Client: The target is a DUF192 domain-containing protein from Comamonadaceae.

Target sequence: MPALKVQLAQRFTERAFGLIFRPPPASGEALAFDRCAAVHTCFMRYAIDVVFVDAQQQVLRISAGLAPWRMAWCRGAQRVLELRSGEAARLGLAPGQRLQLC

Starting minibinder: MNLKELARILFFINAVMALVEQASNLPKSEQERIMKKYLKKFIKAIREKDNGEISRKEYDKKLMAIATKFVKEMEKAEEEHAEEEAANQ

Modelled complex:
């Protein structure tokens, strides 16, 4: 079961801007957004991997290499994970997998 | 007017509005008041760039400043409303 160290974005500004003012997360790390099924990359300076999971941390959809000024969404997602570009492939993430989020 | 720029900014505004609607009980009238205030500022910046009054670099900086203030004002409004709701329990 793939494992990710997550930082939960709790403040409204963190949720609104995501990784805009941050470096890409390190390998094995993600920025997480609870009660969220859509993301935007407005004002981003680099591409990211976006992973949508359900309430049981099962992967529903992956938007790999999402470029700046794009949007992605997934009906039914309960959490969104933003990872550095290429990390989803490195970890072999795929729809149907259950993740360990710590 | 550069319609592609306007479309990008509307996309961003809608993303923020969706986050506010999902995350808070802030009245829609207050959400719309703040949105309209900042939409005017975004449109002015687009026109200034289109008219050659500011450079691309100045425009990019102005957009980010407007976007940051928009998000911060929404956050402040949400926090104040949540405090009012908690005080009335």

Consultant: All structures and outcomes here are computed predictions, not laboratory measurements.

Client: Is the binder's M64R variant predicted to bind less well than the starting design?

Consultant: No, about as well, so the start remains the running best. In binder helix 3, M64 rests against target loop residues I20, F21 and F43. Arginine keeps F43 and hydrogen-bonds to its backbone, but gives up I20 and F21 and lies against the target's R45, another positive charge. The gains and costs may cancel.

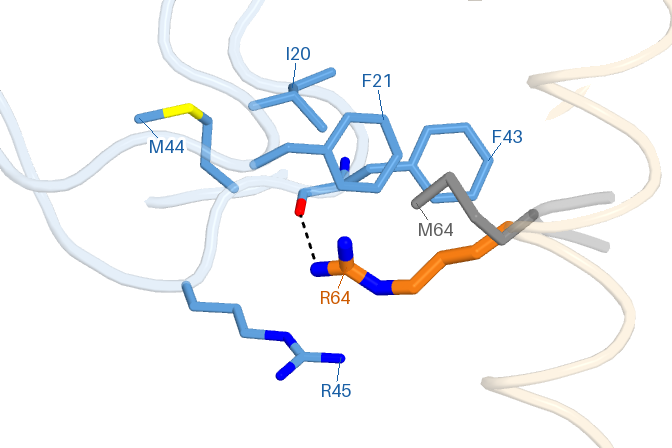
M64R near target I20, F21, F43 and R45, with the old side chain gray, the new one orange and target residues blue. These views use one predicted model apiece and draw its polar contacts as dashes; the text follows the consensus of the predictions, so the two can differ.

Client: Which better describes L63T: a stronger predicted binder than the running best, or a weaker one?

Consultant: A stronger one, and it becomes the running best. L63 in helix 3 sits against target F43, which the smaller threonine only grazes. Farther along, binder E78 gains contact with target F12. These contacts don't clearly explain the improvement.

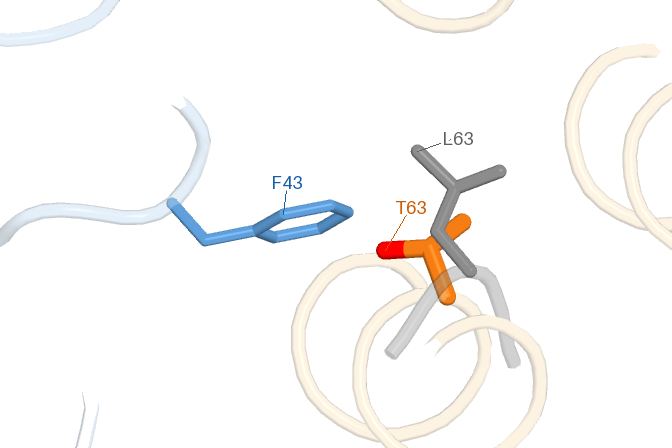
L63T beside target F43.

Client: If F11M+Q22K were made, would predicted binding suffer?

Consultant: Yes, severely, and neither mutation is kept. In helix 1, F11 lies against target H40, C42 and M71, while Q22 hydrogen-bonds to the backbone of target R35. The variant has no reliable placement on the target. Losing the aromatic ring could matter, but this pair alone can't separate the two effects.

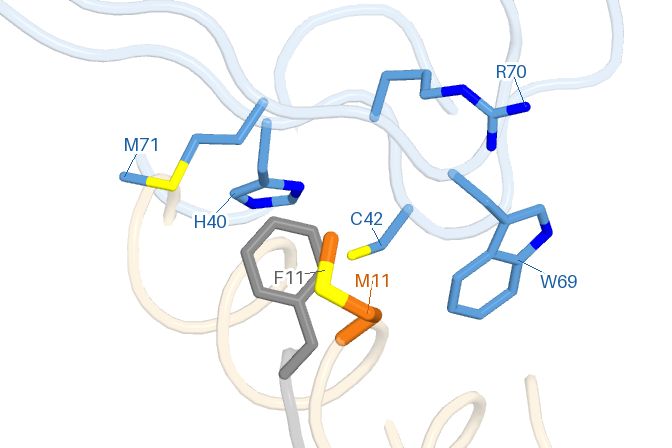
F11M laid onto the earlier design's pose, near target H40, C42, W69, R70 and M71.

Client: Assume L19W is introduced. Is binding predicted to drop?

Consultant: Yes, sharply, so leucine stays. L19 in helix 1 nestles against F12, R15 and A16 on a target helix. With tryptophan, the binder's position becomes uncertain. Its double ring may be too bulky for that space.

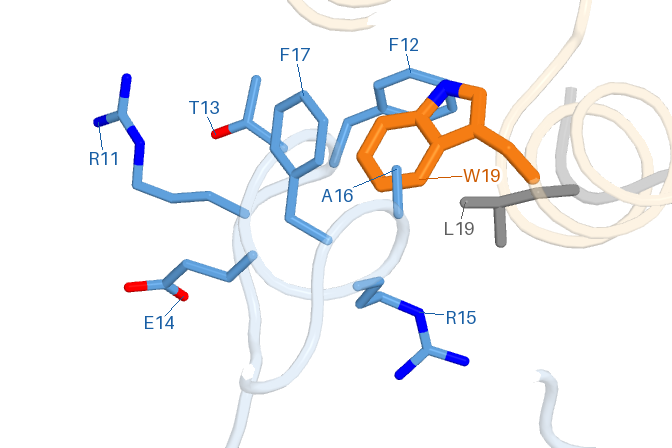
L19W overlaid on the earlier design's pose, beside target residues R11 through F17.

Client: If we swap in R8H, does the binder's modelled hold on the target change?

Consultant: Yes, it weakens greatly, and R8 is retained. This helix 1 arginine lies against W69 on a target strand, whereas the histidine variant has no dependable bound arrangement. Arginine's long, positively charged side chain pairs well with aromatic rings. Histidine, shorter and mostly neutral, may be unable to reproduce that contact.

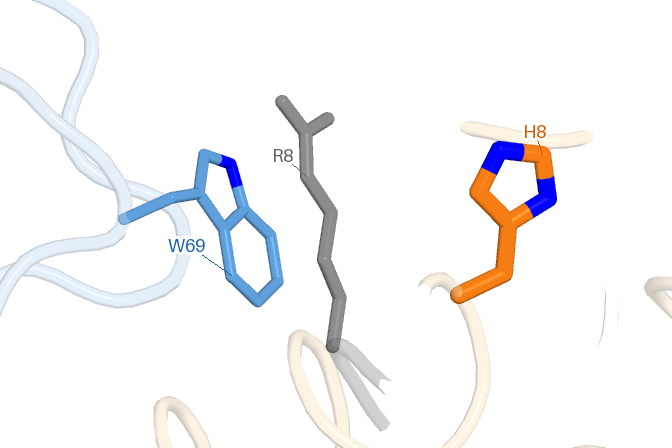
R8H superimposed on the earlier design's pose, beside target W69.

Client: Is L19F expected to bind less well than the running best?

Consultant: No, about as well, and the running best keeps L19. Phenylalanine meets the same target residues, F12, R15 and A16. Elsewhere, the binder's own F12 gains target F17, while binder F11 loses target H40, binder Q22 loses its hydrogen bond to target R35, and binder E78 leaves target F12. A single ring seems to fit, with adjustments that bring no net benefit.

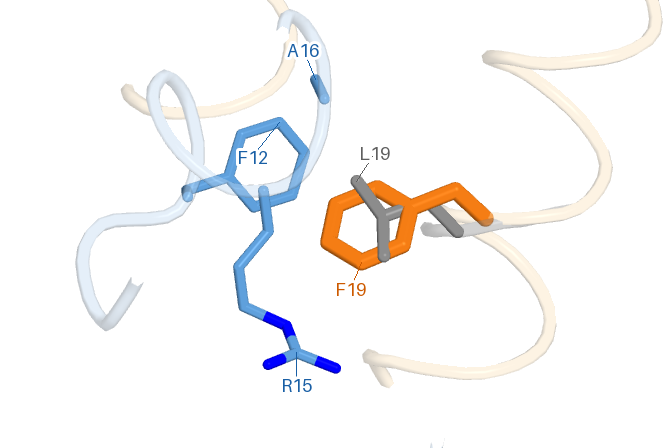
L19F against target F12, R15 and A16.

Client: Is Q22Y a stronger or a weaker binder in the predictions?

Consultant: A weaker one, so it is set aside. Glutamine's hydrogen bond to the target's R35 backbone disappears, and tyrosine finds no lasting partner. Binder E75 picks up a salt bridge to target R11 and contact with target T13, but these apparently don't make up for the loss.

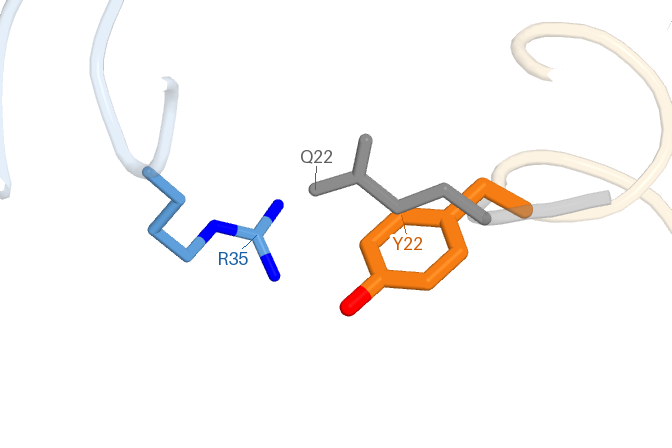
Q22Y near target R35.

Client: Would computed binding suffer with M64Q?

Consultant: Yes, badly, and it is not carried forward. Methionine's contacts with target I20, F21 and F43 give way to a complex with no trustworthy arrangement. A polar amide probably suits this oily patch poorly. Arginine may escape that penalty because its longer chain still covers F43 and reaches a backbone hydrogen bond.

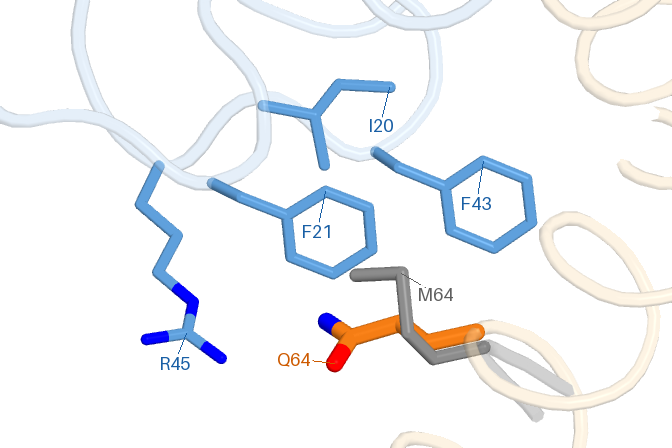
M64Q laid onto the earlier design's pose, near target I20, F21, F43 and R45.

Client: Suppose we introduce L19M. Is binding predicted to fall?

Consultant: Yes, steeply, so L19 stays again. Leucine fits against target F12, R15 and A16, but the methionine variant can't be placed with confidence. Since phenylalanine is tolerated and tryptophan isn't, hydrophobicity alone seems insufficient. The site may need a branched or flat group of moderate size, which a slender, flexible methionine doesn't supply.

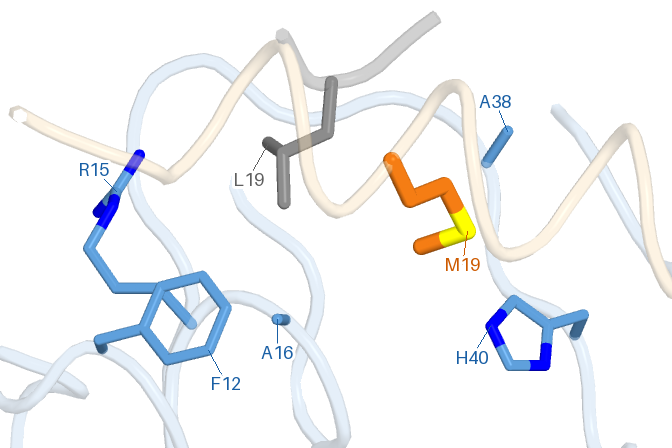
L19M among target F12, R15, A16, A38 and H40.

Client: With M64L swapped in, is the binder predicted to hold on any differently?

Consultant: Yes, it holds on better, and M64L joins L63T in the running best. Leucine keeps target F21 and F43 while letting go of I20. Being less flexible than methionine, it may settle against those rings at a lower cost in lost motion, so fit could matter more than reach.

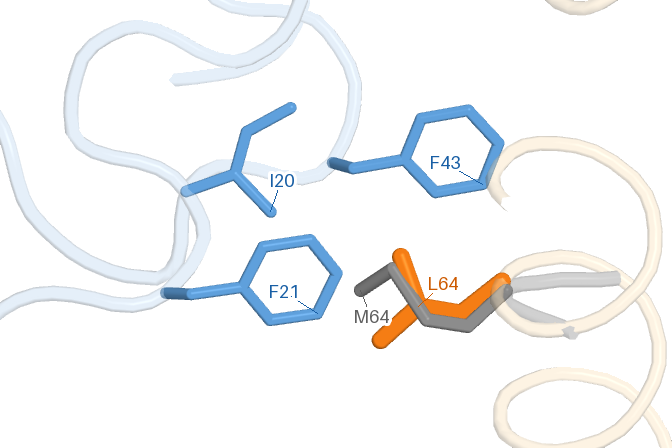
M64L beside target I20, F21 and F43.

Client: Does E78M bind less well than the running best, as modelled?

Consultant: No, it binds better and is carried forward. In the running best, E78 in helix 3 only brushes target F12, whereas methionine makes fuller contact. Replacing a charged carboxylate with a nonpolar chain plausibly helps bury that aromatic ring.

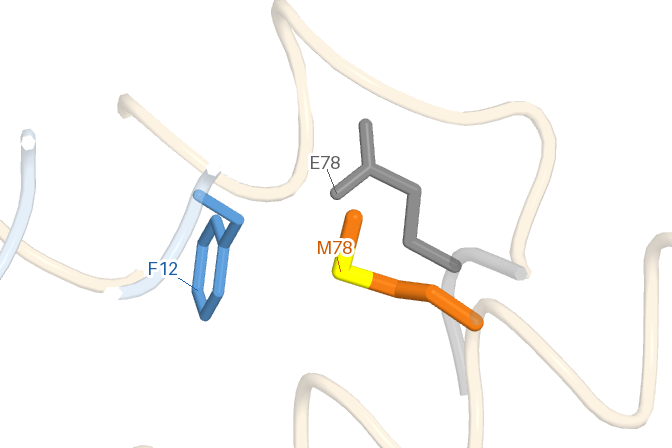
E78M next to target F12.

Client: Which describes Q22K on its own: stronger or weaker predicted binding?

Consultant: Neither; it is about equivalent, and Q22 stays. In this background glutamine only skims target R15 and R35. Lysine hydrogen-bonds to the R35 backbone but brings its positive charge near R15, perhaps an even trade. This points toward F11M as the trouble in F11M+Q22K, although the backgrounds differ.

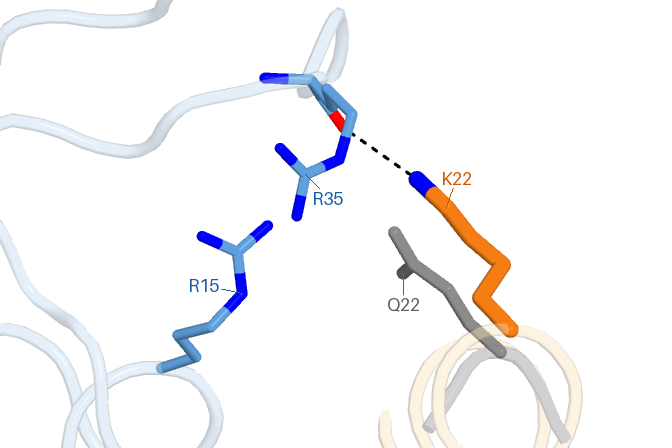
Q22K near target R15 and R35.

Client: If I9W+F12L were made, would binding be expected to suffer?

Consultant: Yes, heavily, and both are dropped. In binder helix 1, I9 makes glancing contact with target F43, and the binder's F12 presses against target H40, C42 and F43. No convincing bound structure emerges for the variant. Removing a central ring, adding bulk beside it, or both could be responsible.

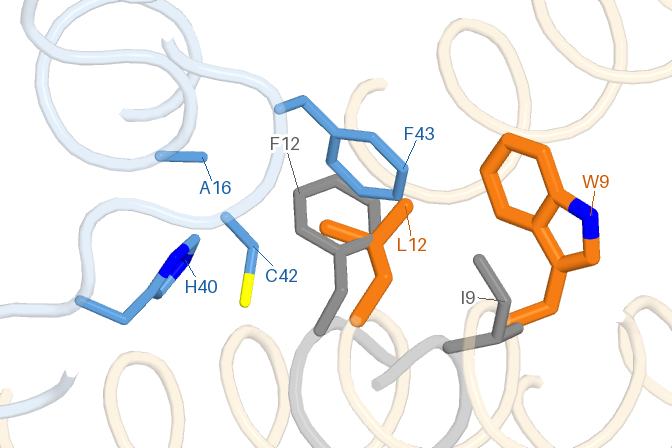
I9W+F12L with target A16, H40, C42 and F43.

Client: Assume L64V is introduced. Does predicted binding drop?

Consultant: Yes, it drops, so L64 remains. Valine still meets target F21 and F43, and binder E75 gains a salt bridge to target R11, so the contacts alone don't explain it. Valine is shorter and less favorable in a helix than leucine, which may make the same contacts less snug.

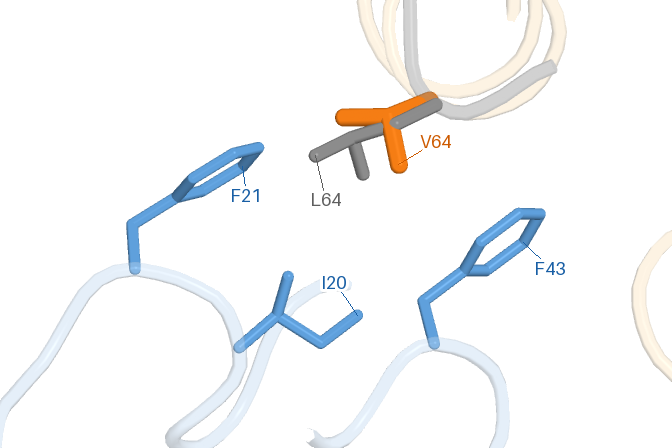
L64V beside target I20, F21 and F43.

Client: If we swap in A23E+T68Y, does the computed hold change?

Consultant: Yes, it improves, and this variant becomes the running best. A23 in helix 1 has no consistent target contact, while glutamate forms salt bridges with target R15 and R35. In helix 3, T68 touches target F17, and tyrosine extends that contact to F21. Charge pairing and aromatic packing are both plausible contributors, but neither mutation appears alone, so neither can take the credit.

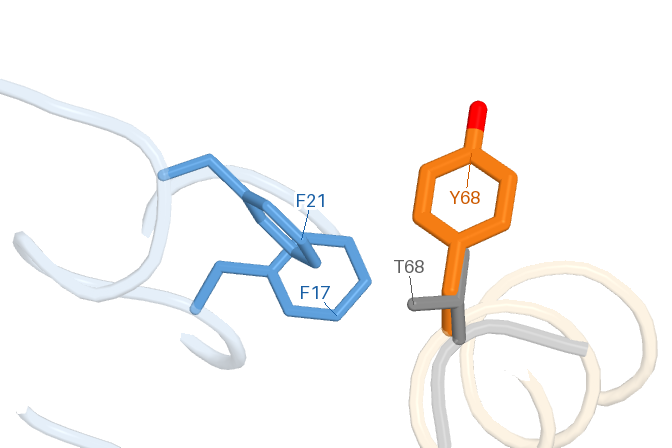
T68Y against target F17 and F21.

Client: Is R8I predicted to bind less well than the running best?

Consultant: Yes, less well, so R8 is kept. Arginine contacts target W69 despite sitting near the positive charge of target R70. Isoleucine keeps W69 and adds target C42 and M71, but binder F11 and F12 both lose C42. It may disturb their packing and, like histidine, lack the long, charged chain that seems to suit W69.

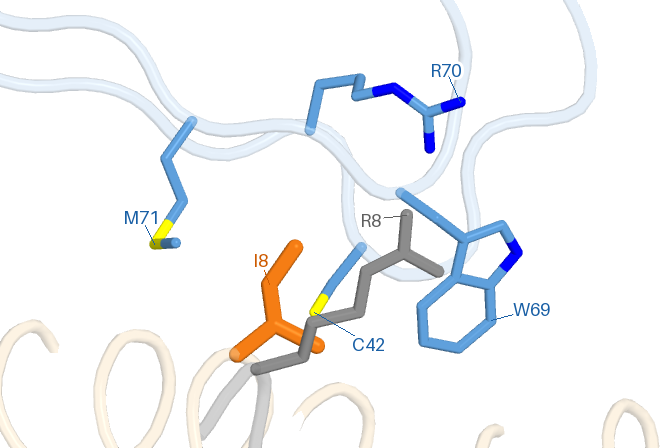
R8I with the old binder laid onto the new pose, near target C42, W69, R70 and M71.

Client: Which design ranks best overall?

Consultant: The one carrying A23E+L63T+M64L+T68Y+E78M. It is predicted to bind far better than the start, with a confidently modelled interface.

Its sequence: MNLKELARILFFINAVMALVEQESNLPKSEQERIMKKYLKKFIKAIREKDNGEISRKEYDKKTLAIAYKFVKEMEKAMEEHAEEEAANQ

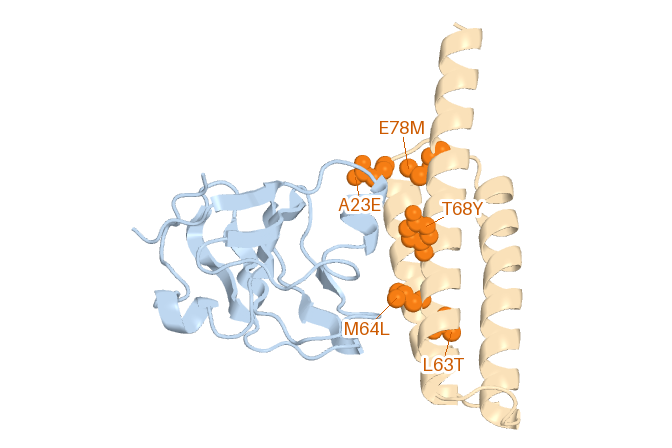
The whole final complex, with the target pale blue, the binder pale orange and side chains that differ from the start as orange spheres.

Client: What does this target want from a binder?

Consultant: The predictions favor a largely hydrophobic face built from helices 1 and 3, with a few well-placed polar groups. On helix 1, they favor arginine at 8 against target W69, and leucine or phenylalanine at 19 against target F12, R15 and A16. Binder F11 and F12 cover target H40 and C42 and look worth preserving, though that evidence comes from paired mutations. Glutamine or lysine at 22 can reach the target's R35 backbone.

On helix 3, they favor threonine over leucine at 63, leucine at 64 against target F21 and F43, and methionine at 78, which joins binder V20, V71 and M74 around target F12. Glutamate at 23, facing the target's arginines, and tyrosine at 68, facing its aromatic rings, are favored as a pair.

They disfavor histidine or isoleucine at 8, tryptophan or methionine at 19, tyrosine at 22, and glutamine or valine at 64. At the hydrophobic sites, predicted binding appears to depend on a side chain's shape as well as its oiliness.